# Substitutions in a minibinder against a Sphingomonas cupredoxin-like protein

The target is an EfeO-type cupredoxin-like domain-containing protein from Sphingomonas.

Target sequence: MGALLSAGFVSPAAAATRTVVIDQMKYAPVPPLKVGDVVTFVNKDLFRHTVTASNNSFNLDLMPGATGRLHINSAGHAAFYCKYHPGMRGTMDAK

Starting binder sequence: MLREGLSPREYREARREFARKVERTVRYVEERGGESDIRDVEDLLENPEEYFEGFLERFLRER

Backbone model:
Amino acid sequence: MGALLSAGFVSPAAAATRTVVIDQMKYAPVPPLKVGDVVTFVNKDLFRHTVTASNNSFNLDLMPGATGRLHINSAGHAAFYCKYHPGMRGTMDAK
Amino acid sequence: MLREGLSPREYREARREFARKVERTVRYVEERGGESDIRDVEDLLENPEEYFEGFLERFLRER
Repeated sequence: MGALLSAGFVSPAAAATRTVVIDQMKYAPVPPLKVGDVVTFVNKDLFRHTVTASNNSFNLDLMPGATGRLHINSAGHAAFYCKYHPGMRGTMDAK
Repeated sequence: MLREGLSPREYREARREFARKVERTVRYVEERGGESDIRDVEDLLENPEEYFEGFLERFLRER
């Protein structure tokens, strides 16, 4: 009789990676985040874009086709925008 | 221009997708664009093949 200790190892939740596409002069909506998550921004647009925090706490500068990662280190709300296209704005929320 | 492993049909699809993206971008910028948005569209329209080359490279990577 093979006793598998079954069971799903209940791991501590691994950090999740969330992908946010930038295209058509817009950021896709950022899904709800948790501390420890990584957000990967993928610039699929034809132009250079940034992901710049309104409070200057982060800045990703992304050529067309580039990716950048943002580690979520604290809970809270963050607004961000593109330096080259100030009307491009987004938000993210982490708990 | 055709690359190894890219069919003529895939090339035409890439051309059509690029054209649609350009058209949507121009329309968006005409409706909402600021000065820097307009400059970007002008550069795109003046240099379409350079933008298409970058687009095609990414298109092939993602298929």

Every structure and effect on binding described here is a prediction model's estimate, presumably a sensible one, and none has been measured.

Step 1. The starting design receives V22Y/D40N, and predicted affinity falls sharply. Beforehand, V22 in binder helix 1 only grazes target L46, while D40 in helix 2 rests against target F47 and hydrogen-bonds to target H85. The variant cannot be placed reliably on the target. Tyrosine may be too bulky, or the neutral amide may be a poorer partner for histidine than the carboxylate, but the two effects cannot be separated. The starting sequence remains the working design.

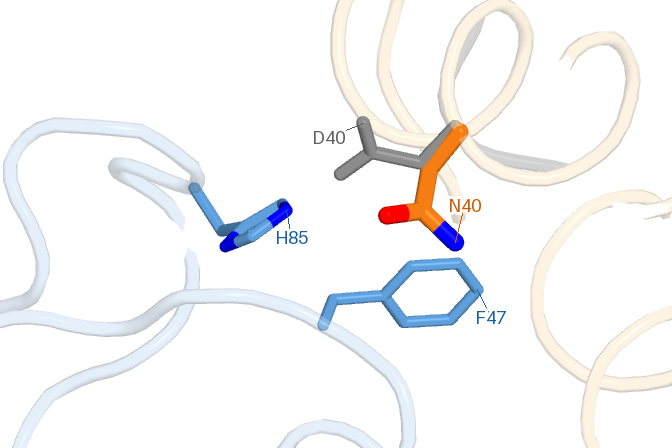
D40N near target F47 and H85, with the variant overlaid on the earlier pose, the old side chain in gray, the new one in orange and target residues in blue. These views use one predicted model apiece and draw its polar contacts as dashes; the text counts only contacts that most of the models share.

Step 2. V41D is predicted to be deleterious. The valine, in binder helix 2, makes marginal contact with target F47, and with aspartate the model finds no convincing binding arrangement. A charge beside an aromatic ring would probably lose water without gaining a polar partner. V41 stays.

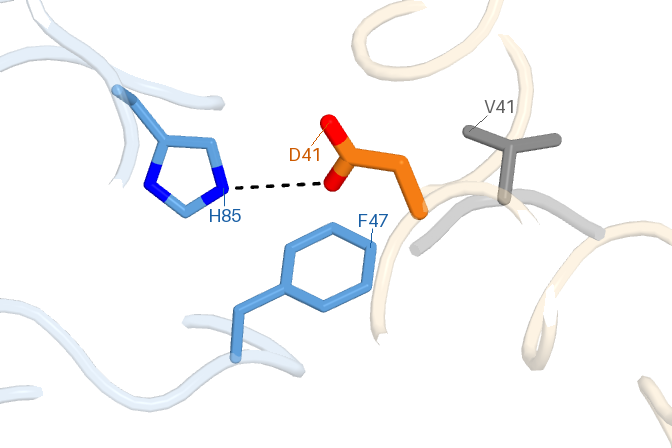
V41D with target F47 and H85.

Step 3. V29T leaves predicted affinity about where it was. The valine in binder helix 1 just reaches target M25, whereas threonine has no consistent contact. Elsewhere, binder R24 gains a hydrogen bond to target Q24. Since the side chains are similar in size and the lost contact is faint, little seems to be at stake. The substitution is not carried forward.

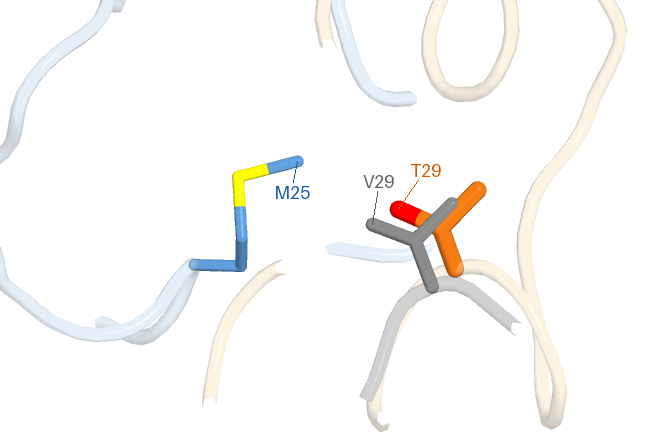
V29T with target M25.

Step 4. With G34E/E62D, the modelled interaction gets stronger. Neither binder position, 34 in a loop or 62 in helix 3, touches the target consistently before or after, and binder R58 loses its packing against target G65. The contacts therefore do not explain the gain, and neither substitution can be credited alone. Both enter the working design.

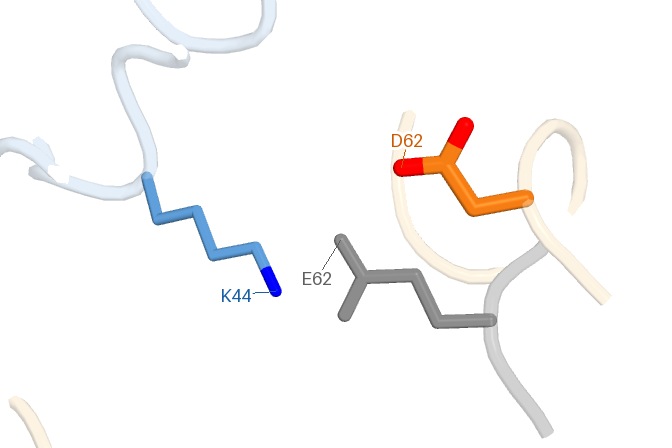
E62D with target K44.

Step 5. Y51H lowers predicted affinity. The tyrosine in binder helix 3 lies against target F47, while histidine gives up that contact and only brushes target L46. Binder R58 regains target G65, but this does not make up the difference. The smaller, more polar ring probably covers this hydrophobic patch less well, and Y51 is retained.

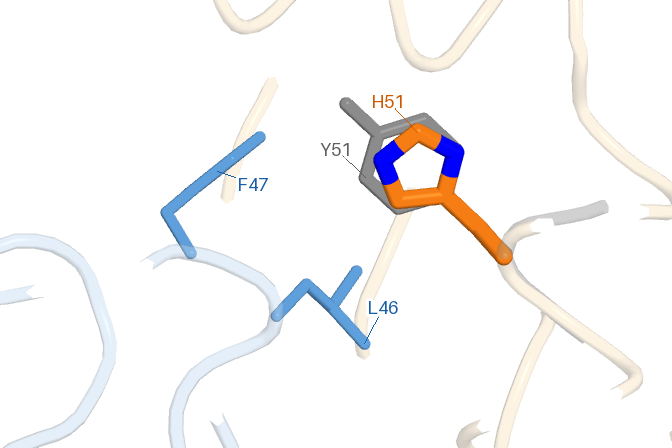
Y51H with target L46 and F47.

Step 6. D40A makes the design less likely to bind, by the model. Alanine in binder helix 2 still sits against target F47 but cannot form the aspartate's hydrogen bond to target H85. Because the packing survives, the missing polar interaction is the likeliest cause. The working design keeps D40.

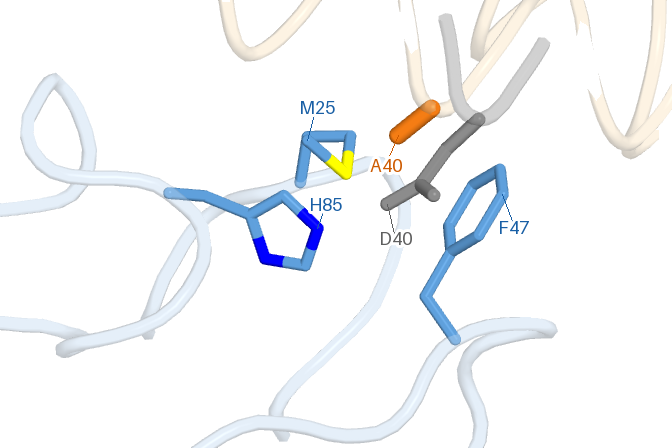
D40A with target M25, F47 and H85.

Step 7. Predicted affinity is much lower with F18I. The phenylalanine in binder helix 1 presses against target L46, and the isoleucine variant has no dependable pose from which to read new contacts. Hydrophobicity alone appears insufficient here: a shorter, beta-branched side chain may lack the reach and flat surface of the ring. F18 stays.

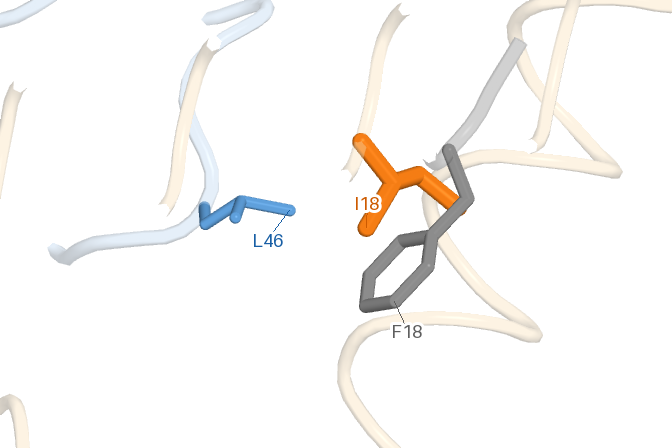
F18I with target L46.

Step 8. R24M is predicted to be neutral. Arginine in binder helix 1 packs against target Q24, which methionine only skims. Removing the charge and loosening the contact costs little overall, suggesting that this position contributes modestly to the interface. The working design is unchanged.

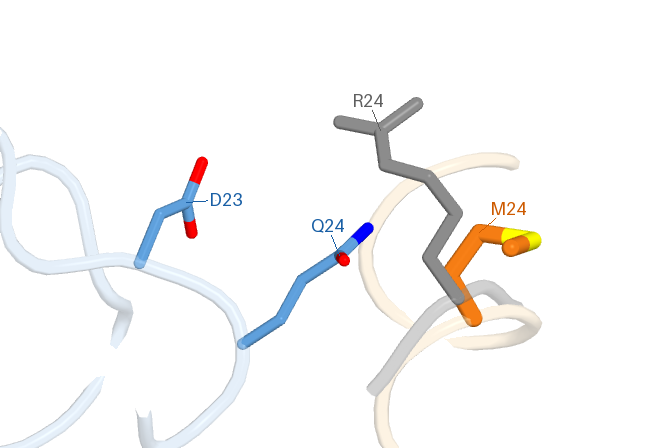
R24M with target D23 and Q24.

Step 9. Predicted affinity rises with D37A. Both side chains, in binder helix 2, contact target M25, but a methyl group is probably a better neighbour for the nonpolar methionine than a carboxylate. Other contacts appear too: binder V29 now packs against target M25, and binder E34 meets target H85 and hydrogen-bonds to the backbone of target G87. Removing the aspartate may let this part of the binder settle closer. D37A is carried forward.

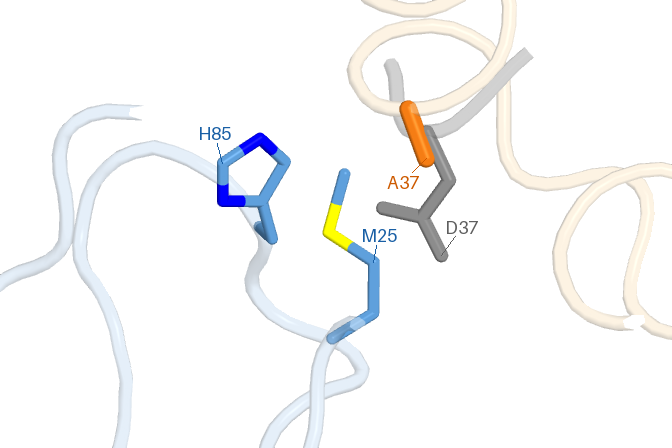
D37A with target M25 and H85.

Step 10. Y28M leaves the modelled interaction about as strong as before. Tyrosine in binder helix 1 lies across target M25 and K26, while methionine keeps only the contact with target K26. A long, flexible nonpolar side chain apparently stands in adequately for the ring in this design. With no clear gain, Y28 is retained.

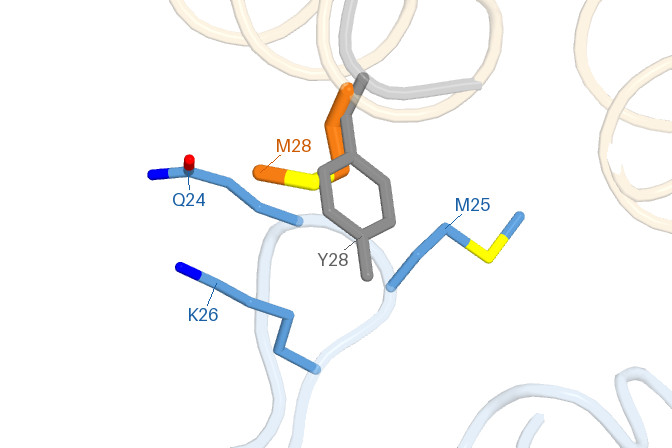
Y28M with target Q24, M25 and K26.

Step 11. E34N weakens the modelled interaction. The glutamate in the binder loop rests on target H85 and hydrogen-bonds to the backbone of target G87, whereas asparagine makes only glancing contact with target Y84, H85 and P86. Binder V29 also loses target M25, while binder R58 picks up target G65. The shorter, uncharged side chain probably cannot reach and hold the backbone as glutamate does. E34 stays.

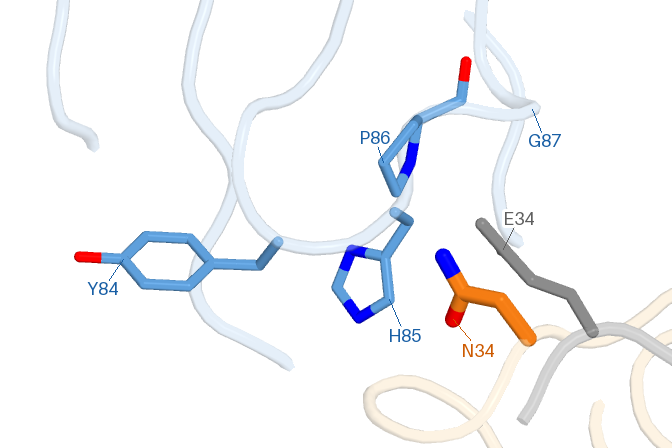
E34N with target Y84, H85, P86 and G87.

Step 12. Y51W is predicted to be deleterious. Tryptophan in binder helix 3 covers target L46 as well as the target F47 that tyrosine contacts, but the rest of the interface shifts. Binder R24 gains a hydrogen bond to target Q24, binder R32 reaches target G87, and binder Y28 trades target K26 for H85. Meanwhile binder V29 leaves target M25, and binder S36 loses its hydrogen bond to the backbone of target Y84. The larger ring may tilt the binder at a cost that outweighs the added packing. Y51 is kept, having outperformed both a smaller and a larger ring.

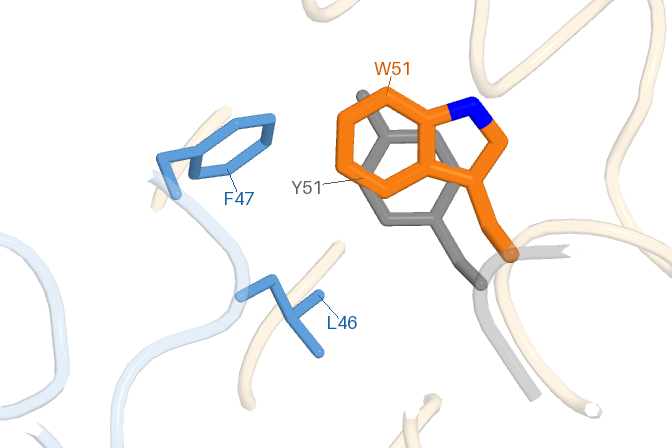
Y51W with target L46 and F47.

Step 13. V29Y brings a large fall in predicted affinity. The valine in binder helix 1 packs against target M25 in the working design, but tyrosine finds no lasting target contact, and binder E34 loses its packing on target H85. Given that the similarly sized threonine is tolerated in step 3, albeit in an earlier design, bulk is the likely problem. The substitution is discarded.

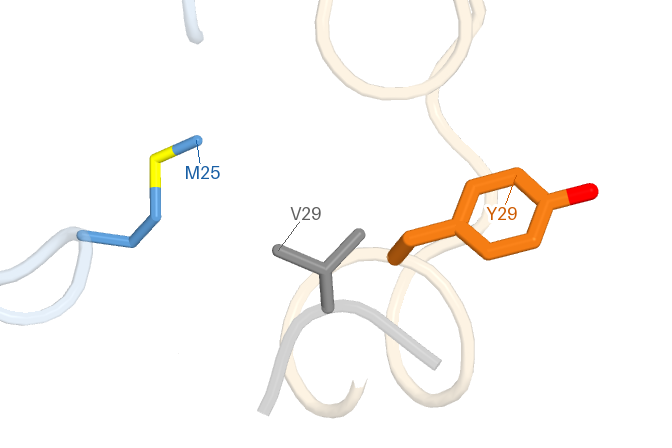
V29Y with target M25.

Step 14. V41A is predicted to be beneficial. Valine in binder helix 2 only grazes target F47, and alanine has no consistent target contact, so the effect looks indirect. Binder Y28 leaves target K26 to pack against target H85 and hydrogen-bond to its backbone. The gain comes even though binder V29 and A37 lose target M25 and binder E17 approaches the like-charged target D23. A small nonpolar residue may allow better seating without the charge that aspartate introduces in step 2. V41A joins the working design.

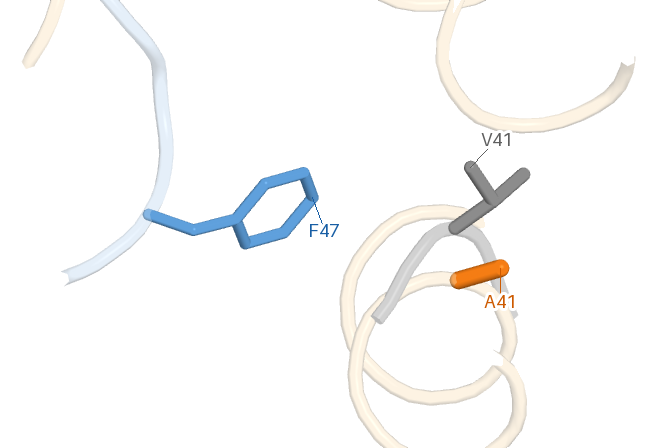
V41A with target F47.

Step 15. With G54I, the modelled interaction gets far weaker. Glycine in binder helix 3 has no regular target contact, and isoleucine just reaches target P64. Binder Y51 gains target L46 and binder R58 gains target G65, so the contacts offer no clear reason for the loss. One possibility is that a bulky, branched side chain disturbs how the binder's own helices fit together. G54 stays.

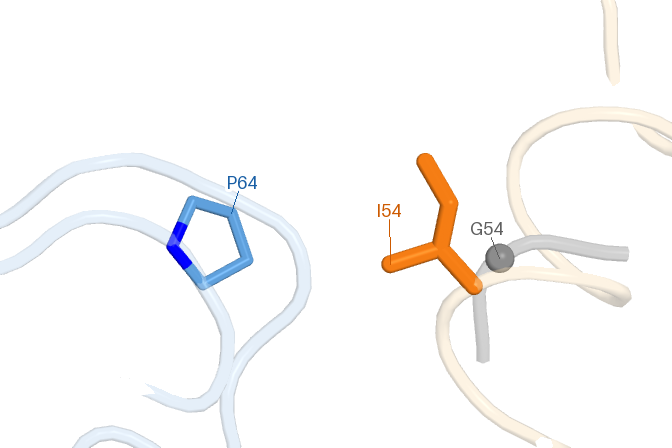
G54I with target P64.

Step 16. Predicted affinity is essentially unchanged by S7T. Neither serine nor threonine at this binder loop position engages the target, and the exchange preserves a small hydroxyl-bearing side chain, which is consistent with its having little effect. It is not adopted.

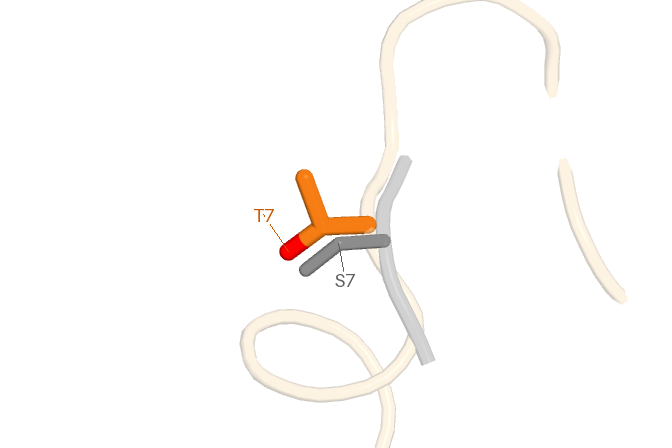
S7T, with no target residue near enough to be drawn.

Step 17. S36A makes binding less likely, by the model. Serine in binder helix 2 packs against target Y84 and hydrogen-bonds to its backbone, while alanine only brushes target Y84 and H85. Binder E34 also loses its packing on target P86. As the substitution removes just the hydroxyl, that hydrogen bond probably helps anchor this end of the helix. S36 is retained.

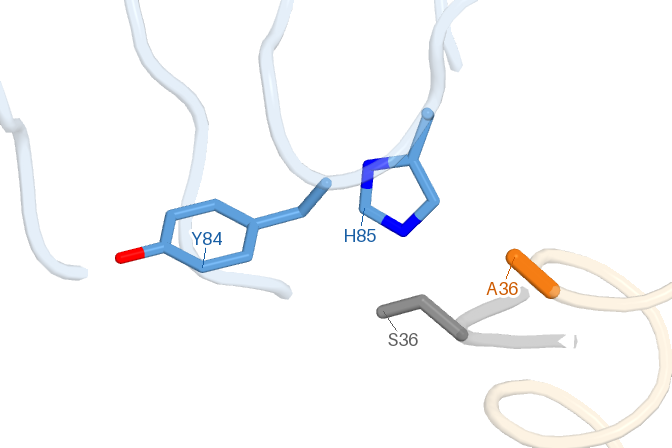
S36A with target Y84 and H85.

The best design overall is the one from step 14. It carries G34E/D37A/V41A/E62D, has a much higher predicted affinity than the starting design, and forms a confidently modelled interface.

Final binder sequence: MLREGLSPREYREARREFARKVERTVRYVEERGEESAIRDAEDLLENPEEYFEGFLERFLRDR

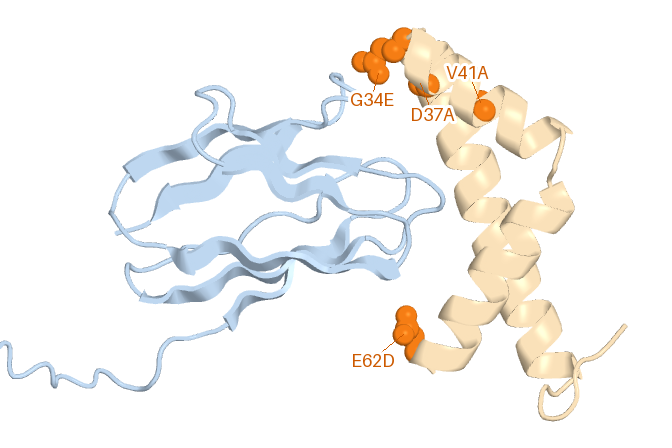
The whole final complex, with the target in pale blue, the binder in pale orange and the side chains that differ from the start as orange spheres.

The predictions favor a binder that covers target L46 and F47 with well-fitted, largely nonpolar side chains. In the final model, binder F18 and F55 lie against target L46, binder T25 and Y51 against target F47, and binder L44 against both. Shape appears to matter: phenylalanine is strongly preferred to isoleucine at binder position 18, and tyrosine does better than histidine or tryptophan at 51. Binder K21 borders this patch with a salt bridge to target D23 and a hydrogen bond to the backbone of target K44, although no substitution tests it.

Along the target loop from Y84 to G87, the predictions favor hydrogen-bonding side chains of the right reach. Binder S36 bonds to the backbone of target Y84, binder D40 to target H85, and binder E34 to the backbone of target G87, and each replacement tried at these positions lowers predicted affinity. Binder Y28 also bonds to this loop in the final model, though methionine is tolerated there before those bonds form.

Around these contacts, the predictions favor small, uncharged residues, with alanine preferred to aspartate at binder position 37 and to both valine and aspartate at 41. They argue against placing a carboxylate near target M25 or F47 without a polar partner, and strongly against bulky side chains at binder positions 29 and 54.